# Shaping a nanobody against 7,8-dihydroneopterin aldolase

The target is 7,8-dihydroneopterin aldolase from Hyphomicrobiales, an enzyme of folate biosynthesis. The site combines a helical stretch, neighbouring strands and a proline-rich loop.

Target sequence: MSLPSKVIIEQLELHAYHGWHKHEKEFGQPFTVDIEFDVDIAIEAASDLLQDALDYDAIVTTVRRLFVESRYKLVEAAAATLARGLLEQFPRVDAVHLRIRKLKPPIPERIGAVGVDLRLTRDQL

Starting nanobody: QVQLVESGGGLVQAGGSLRLSCTASGRTSSIILLAWFRQAPGKEREFLATVYWSDGNTYYMDSVKGRFTISRDKGKNTVYLQMDSLKPEDTAVYYCTADDLSDSDELYWGQGTQVTVSS

Here is the predicted structure of the unmutated complex.
């Protein structure tokens, strides 16, 4: 029996160093990351056992390693790297959807955020 | 082409308050933000807070959030750091820095002002 679903993490706030400007690279800024995983949850839905579920701690740890501990000039590059890494680290996941926003864009106009909305399937690796 | 001068440092007792100032001069029209860092003896420089010049939005690191307040006065080309509830671990040289729209890869830095918090 299959149970295709989305496992989600919303509004994960991270301090990271992606960006073109000197201050972005030097002292960083806040980003938010929203993640949706396409995954079949039939096993954990039937067993009700924590060990059968995707480990949210492991997901956040992976995001910190791939997104916070890296530095890209473009948020697009950071997002693509994160999406690929998440699929590689979590082989159960069929696709990942990321929304990554830079909350303090260094633009003179008032803008709430800028960002990337990206979906990557395992077939596209 | 931007010079930054910090002032307001000194000796203060734990629990006290101090207000630092940083005045920008030179080609200040293209500044996009100013920020405060500190460096304690034997430690790396620590980013504390920034203020975006156009809209006054602020951003604080968790280590100082709630105790320190960054603000700006565009008319005086000055940024302030109000430091409250000071602790001996706040003892450091405090630096002002600025970023602008120039082609340079380097931030502008002030010379620093010493803050010493006694117990």
């Amino acid at each position: 029996m299959s149970l295709p679903s989305k496992v989600i993490i919303e509004q994960l706030e991270l301090h990271a160093y992606h960006g073109w400007h000197k201050h972005e690279k030097e002292f960083g800024q806040p980003f938010t990351v929203d993640i949706e995983f396409d995954v079949d949850i039939a096993i954990e839905a039937a067993s009700d056992l924590l060990q059968d579920a995707l480990d949210y701690d492991a997901i956040v740890t992976t995001v910190r390693r791939l997104f916070v501990e890296s530095r890209y000039k473009l948020v697009e590059a950071a997002a693509a790297t994160l999406a690929r890494g998440l699929l590689e680290q979590f082989p159960r996941v069929d696709a990942v959807h990321l929304r990554i926003r830079k909350l303090k864009p260094p633009i003179p106009e008032r803008i709430g955020a800028v960002g990337v909305d990206l979906r990557l399937t395992r077939d596209q690796l | 082409q931007v010079q930054l001068v910090e002032s307001g440092g000194g000796l203060v007792q734990a629990g006290g308050s101090l207000r630092l100032s940083c005045t920008a001069s030179g080609r200040t029209s293209s500044i996009i933000l100013l920020a405060w860092f500190r460096q304690a003896p034997g430690k790396e420089r620590e980013f504390l807070a920034t203020v975006y010049w156009s809209d006054g939005n602020t951003y604080y690191m968790d280590s100082v959030k709630g105790r320190f307040t960054i603000s700006r006065d565009k008319g005086k080309n000055t940024v302030y750091l109000q430091m409250d509830s000071l602790k001996p671990e706040d003892t450091a040289v405090y630096y002002c820095t600025a970023d602008d729209l120039s082609d340079s890869d380097e931030l502008y830095w002030g010379q620093g002002t010493q803050v010493t918090v006694s117990s």

On the target, K22, H23, E26 and F27 are helical, while H15, Q29 and P30 lie in strands. Its loops supply Y17, H21, G28 and the run from K104 to P108. Numbering is sequential along each chain and follows no antibody scheme.

Every structure and binding effect here comes from computation, not measurement. Each step mutates the baseline, the best nanobody so far, and is compared with it. Residues belong to the nanobody unless marked as the target's.

## Around the target's proline-rich loop

Step 1. What does D55->S + T58->E do in CDR2?

Result: The pair is predicted to be tolerated, and the starting design remains the baseline. D55 only grazes target R110, whereas S55 hydrogen-bonds to it through the backbone. E58 loses the backbone hydrogen bond that T58 makes to target K104, but Y52 gains one to that lysine's backbone and meets target P106. Gains and losses may cancel.

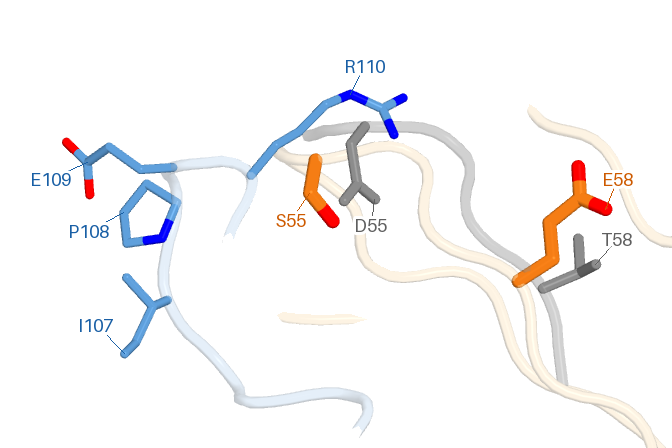
D55->S + T58->E near target P108, E109 and R110, with old side chains gray, new ones orange and target residues blue. Throughout, dashed lines are the polar contacts of just the one model drawn; the text follows the consensus of the predictions, so the two can differ.

Step 2. How does S54->V fare in CDR2?

Result: It is predicted to be tolerated, with no gain, and is not kept. Serine's hydrogen bond to the backbone of target P108 gives way to a nonpolar contact with the same proline, apparently an even trade. D100 also loses its salt bridge to target K22.

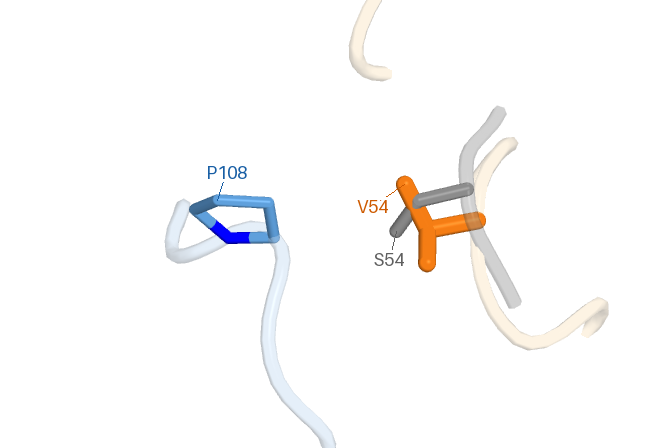
S54->V beside target P108.

Step 3. What follows from L101->F in CDR3?

Result: The prediction is neutral, so the baseline stands. Leucine has no lasting contact, while phenylalanine lies against target P106 and P108, and I32 meets target H23. However, D99 and D100 lose their salt bridges to target K22, which may offset the ring's contribution.

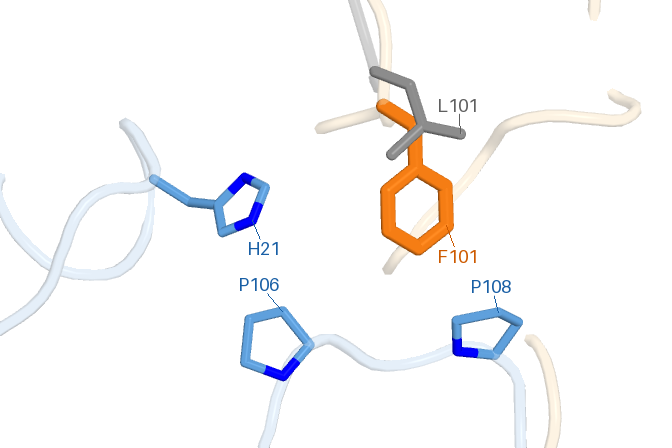
L101->F with target H21, P106 and P108.

Step 4. What happens with Y52->N + E106->V, in CDR2 and CDR3?

Result: The pair is predicted to be damaging and is dropped. In the baseline, Y52 rests against target K104 and E106 only brushes target K22. The variant cannot be placed reliably on the target. Losing the ring alongside the lysine is a plausible cause, though neither mutation is tested alone.

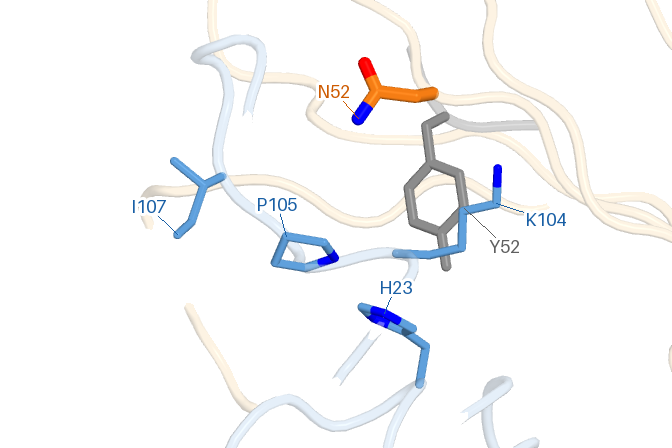
Y52->N with target H23, K104, P105 and I107.

## The target's strands and helix

Step 5. How does the design respond to Y59->S + E106->D, in CDR2 and CDR3?

Result: The predicted effect is damaging, and the baseline stays. Y59 hydrogen-bonds to target H15 and lies against target H15, Q29 and P30, a span that serine is probably too small to cover. E106 is marginal by comparison. The variant's binding position is uncertain, so its contacts are unknown.

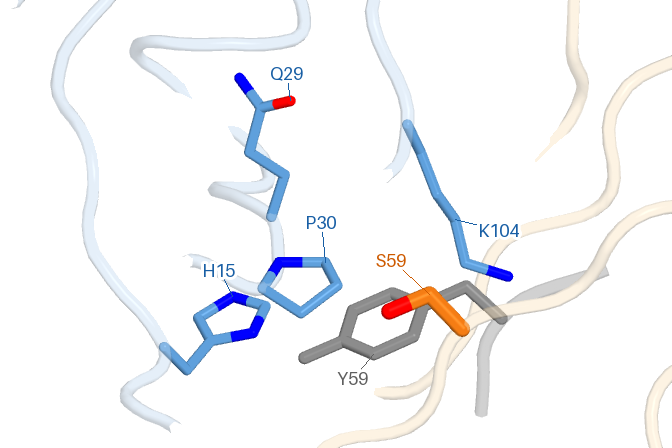
Y59->S with target H15, Q29, P30 and K104.

Step 6. What about Y59->S + D99->S?

Result: This pair is also predicted to be damaging and is discarded. Besides the tyrosine, it removes a CDR3 aspartate that forms a salt bridge with target K22 and hydrogen-bonds to the side chain and backbone of target H23. No dependable complex emerges, and either loss could be responsible.

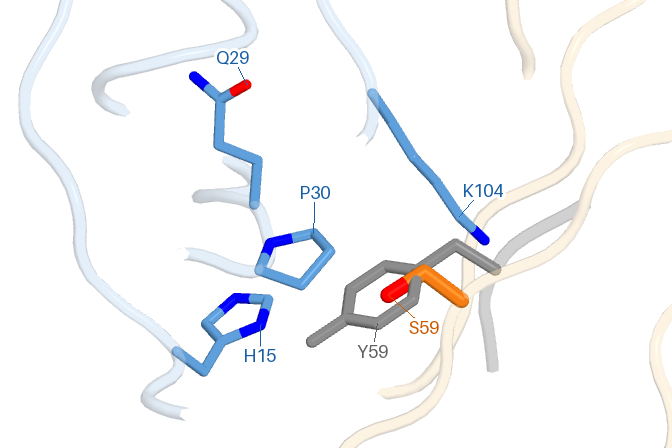
Y59->S beside target H15, Q29 and P30.

Step 7. What is the effect of L33->T + L107->D, in CDR1 and CDR3?

Result: It is predicted to be damaging, so both leucines stay. L33 touches target H23 and F27, and L107 lies along target K22, H23 and E26. The variant has no trustworthy placement. Polar replacements may cover the helix poorly, and an aspartate could be repelled by target E26.

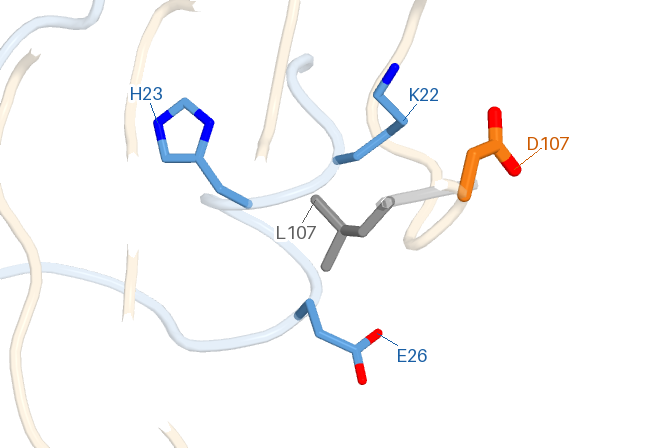
L107->D, laid onto the earlier design's pose, with target K22, H23 and E26.

Step 8. What does D99->L + S102->P do within CDR3?

Result: The combination is predicted to be damaging and is set aside. Leucine cannot make the polar bonds of D99 to target K22 and H23. S102 only skims target K22, but proline restricts the backbone and could reshape CDR3. Without a reliable model of the complex, the cause stays open.

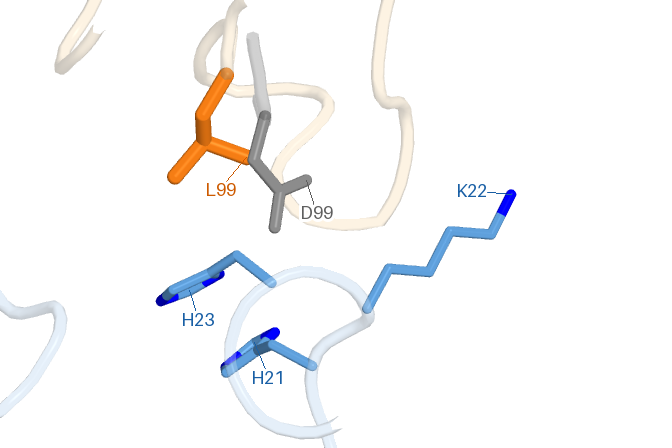
D99->L with target H21, K22 and H23.

Step 9. How does D55->E + Y59->S fare in CDR2?

Result: The pair is predicted to be damaging, leaving the baseline unchanged. Again the variant cannot be positioned with confidence. D55 has only a glancing contact with target R110, and glutamate keeps its charge. Every pair containing Y59->S does worse, which points to the lost ring at target H15, Q29 and P30.

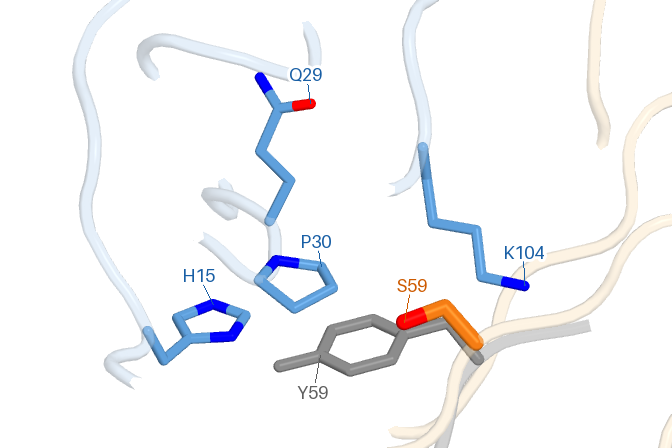
Y59->S facing target H15, Q29, P30 and K104.

## From the target's prolines to its helix

Step 10. What does S54->D do on its own?

Result: It is predicted to be tolerated, without displacing the baseline. The hydrogen bond to the backbone of target P108 disappears, and aspartate finds no stable partner. Together with step 2, this suggests that the bond contributes little.

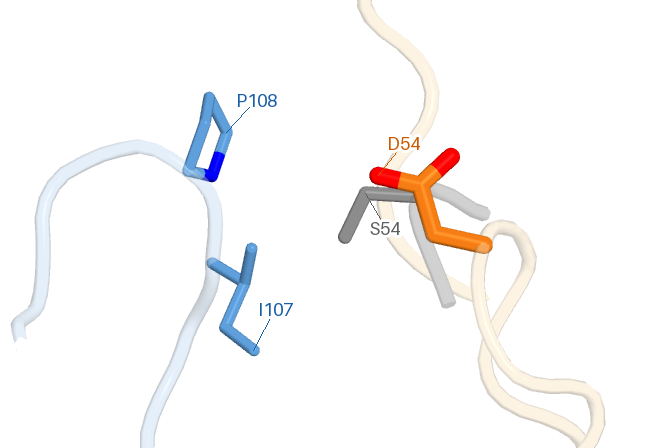
S54->D near target I107 and P108.

Step 11. What follows from I32->F in CDR1?

Result: This mutation is predicted to be advantageous and enters the baseline. Isoleucine scarcely reaches target H23 and P106, whereas phenylalanine sits against both. L101 also settles against target H21 and P106. The larger ring probably fills space between helix and loop, outweighing the lost contacts of Y59 with target Q29 and of D99 with target K22, salt bridge included.

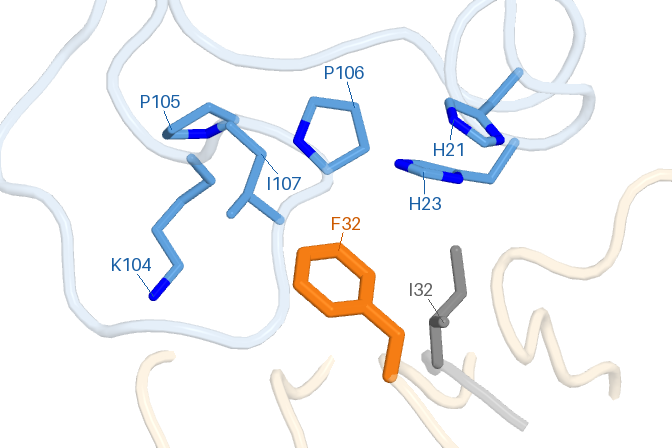
I32->F with target H21, H23 and K104 to I107.

Step 12. What happens with L33->V + D99->V, in CDR1 and CDR3?

Result: The pair is predicted to be strongly advantageous, and both mutations are carried forward. V33 keeps leucine's contact with target F27 but leaves target H23. V99 trades aspartate's hydrogen bonds to target H23 for nonpolar contact with both target rings. F32 shifts from target H23 to target K104 and P105, and framework F37 reaches target E26. Y59 loses its hydrogen bond to target H15 and its contact with target P30.

Compact hydrophobic side chains seem to suit the area around target F27, though neither valine can be credited alone. The aspartate is evidently dispensable here, so steps 6 and 8 may reflect the partner mutations, the particular replacements or the earlier baseline.

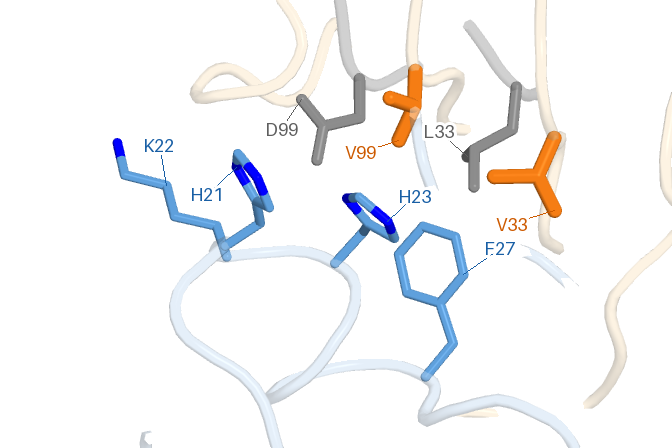
L33->V + D99->V with target H21, K22, H23 and F27.

## CDR2 and the far end of CDR3

Step 13. What is the effect of D55->E + Y59->F?

Result: The pair is predicted to be tolerated and is not adopted. In this baseline D55 forms a salt bridge with target K104, which glutamate preserves. Phenylalanine rests on target H15 as tyrosine does, and N57 gains a hydrogen bond to target K104. The tyrosine hydroxyl appears unnecessary at this stage.

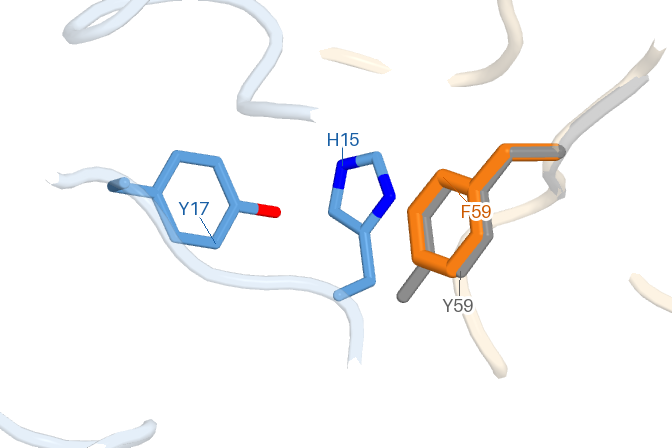
Y59->F with target H15 and Y17.

Step 14. How does the design respond to Y59->I?

Result: The mutation is predicted to be damaging, so tyrosine stays. Isoleucine keeps the contact with target H15 and adds target P30, and framework M61 also meets target H15. Meanwhile V99 loses target F27. The local contacts do not explain the decline, which may come from that more distant loss or from a preference for a flat ring at position 59.

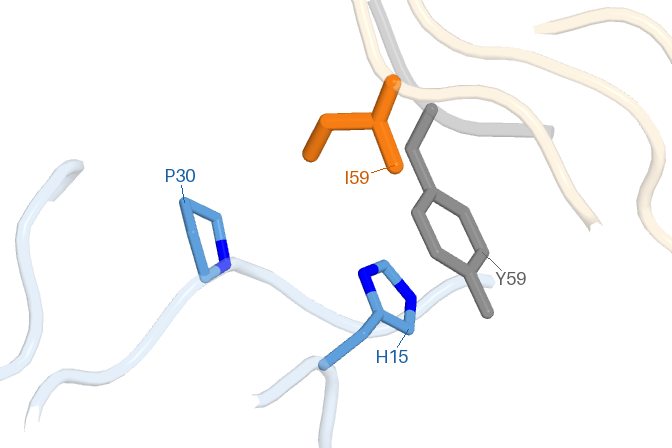
Y59->I with target H15 and P30.

Step 15. What does S104->Y + L107->N do in CDR3?

Result: The predicted effect is damaging, and neither mutation is kept. Where serine makes only faint contact, Y104 lies against target H21, H23, P106 and I107 and hydrogen-bonds to the backbone of the last. N107, however, exchanges leucine's broad cover of target K22, H23, E26 and F27 for a hydrogen bond to target E26. As in step 7, a polar residue at 107 is a likely liability, although the tyrosine could also contribute.

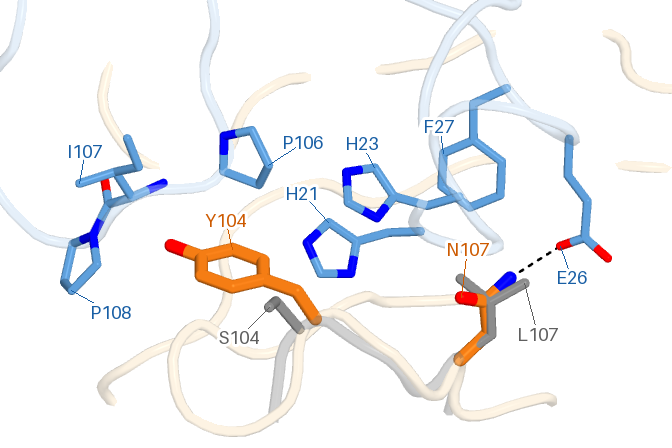
S104->Y + L107->N with target H21, H23, E26, F27 and P106 to P108.

Step 16. What follows from S54->D + L107->M, in CDR2 and CDR3?

Result: The pair is predicted to be advantageous and joins the baseline. S54 has no persistent contact by now, whereas D54 forms a salt bridge with target K104. Flexible, nonpolar methionine retains leucine's contacts with target K22, H23, E26 and F27, while F32 loses target P105. S54->D makes no such bridge in step 10, where it is neutral, so its value may depend on the surrounding design. The gain could come from the bridge, methionine's fit or both.

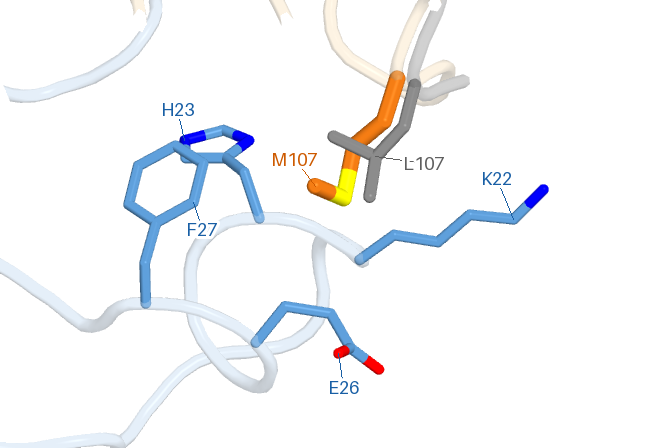
L107->M with target K22, H23, E26 and F27.

## The whole interface

The best design carries I32->F + L33->V + S54->D + D99->V + L107->M. It is predicted to be far better than the start, and its interface is modelled with confidence.

Final nanobody: QVQLVESGGGLVQAGGSLRLSCTASGRTSSIFVLAWFRQAPGKEREFLATVYWDDGNTYYMDSVKGRFTISRDKGKNTVYLQMDSLKPEDTAVYYCTAVDLSDSDEMYWGQGTQVTVSS

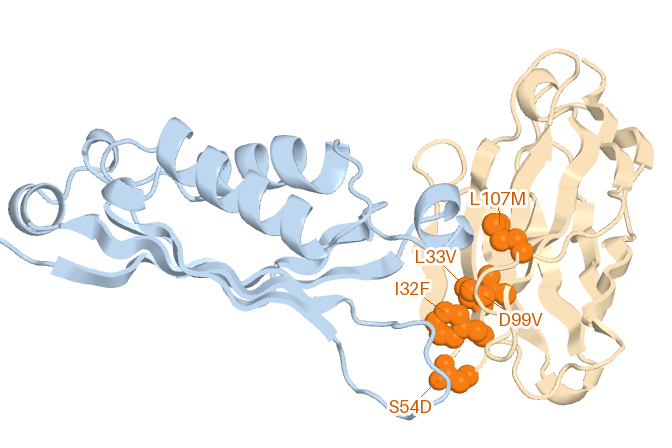
The final complex, with the target pale blue, the nanobody pale orange and side chains that differ from the start as orange spheres.

The predictions favor a hydrophobic patch around target F27, formed by V33, A35, F37, F47, T50, V99 and M107. Compact valines do well together at 33 and 99, and a long nonpolar side chain at 107 spans the target's helix.

At the target's proline-rich loop, they favor an aromatic ring at nanobody position 32, the only gain traced to a single mutation, with L101 alongside. Target K104 is met by the rings of F32 and Y52 and by acidic side chains at 54 and 55. Position 59 suits tyrosine or phenylalanine against target H15. In the final model, D105 also hydrogen-bonds to target H21, and E106 pairs with target K22.

The predictions disfavor isoleucine at 59 and, on evidence from paired mutations, serine at 59 and polar residues at 107. Asparagine at 52, threonine at 33 and leucine at 99 with proline at 102 also warrant caution. Overall, they favor keeping nonpolar cover on the target's helix over adding contacts elsewhere at its expense.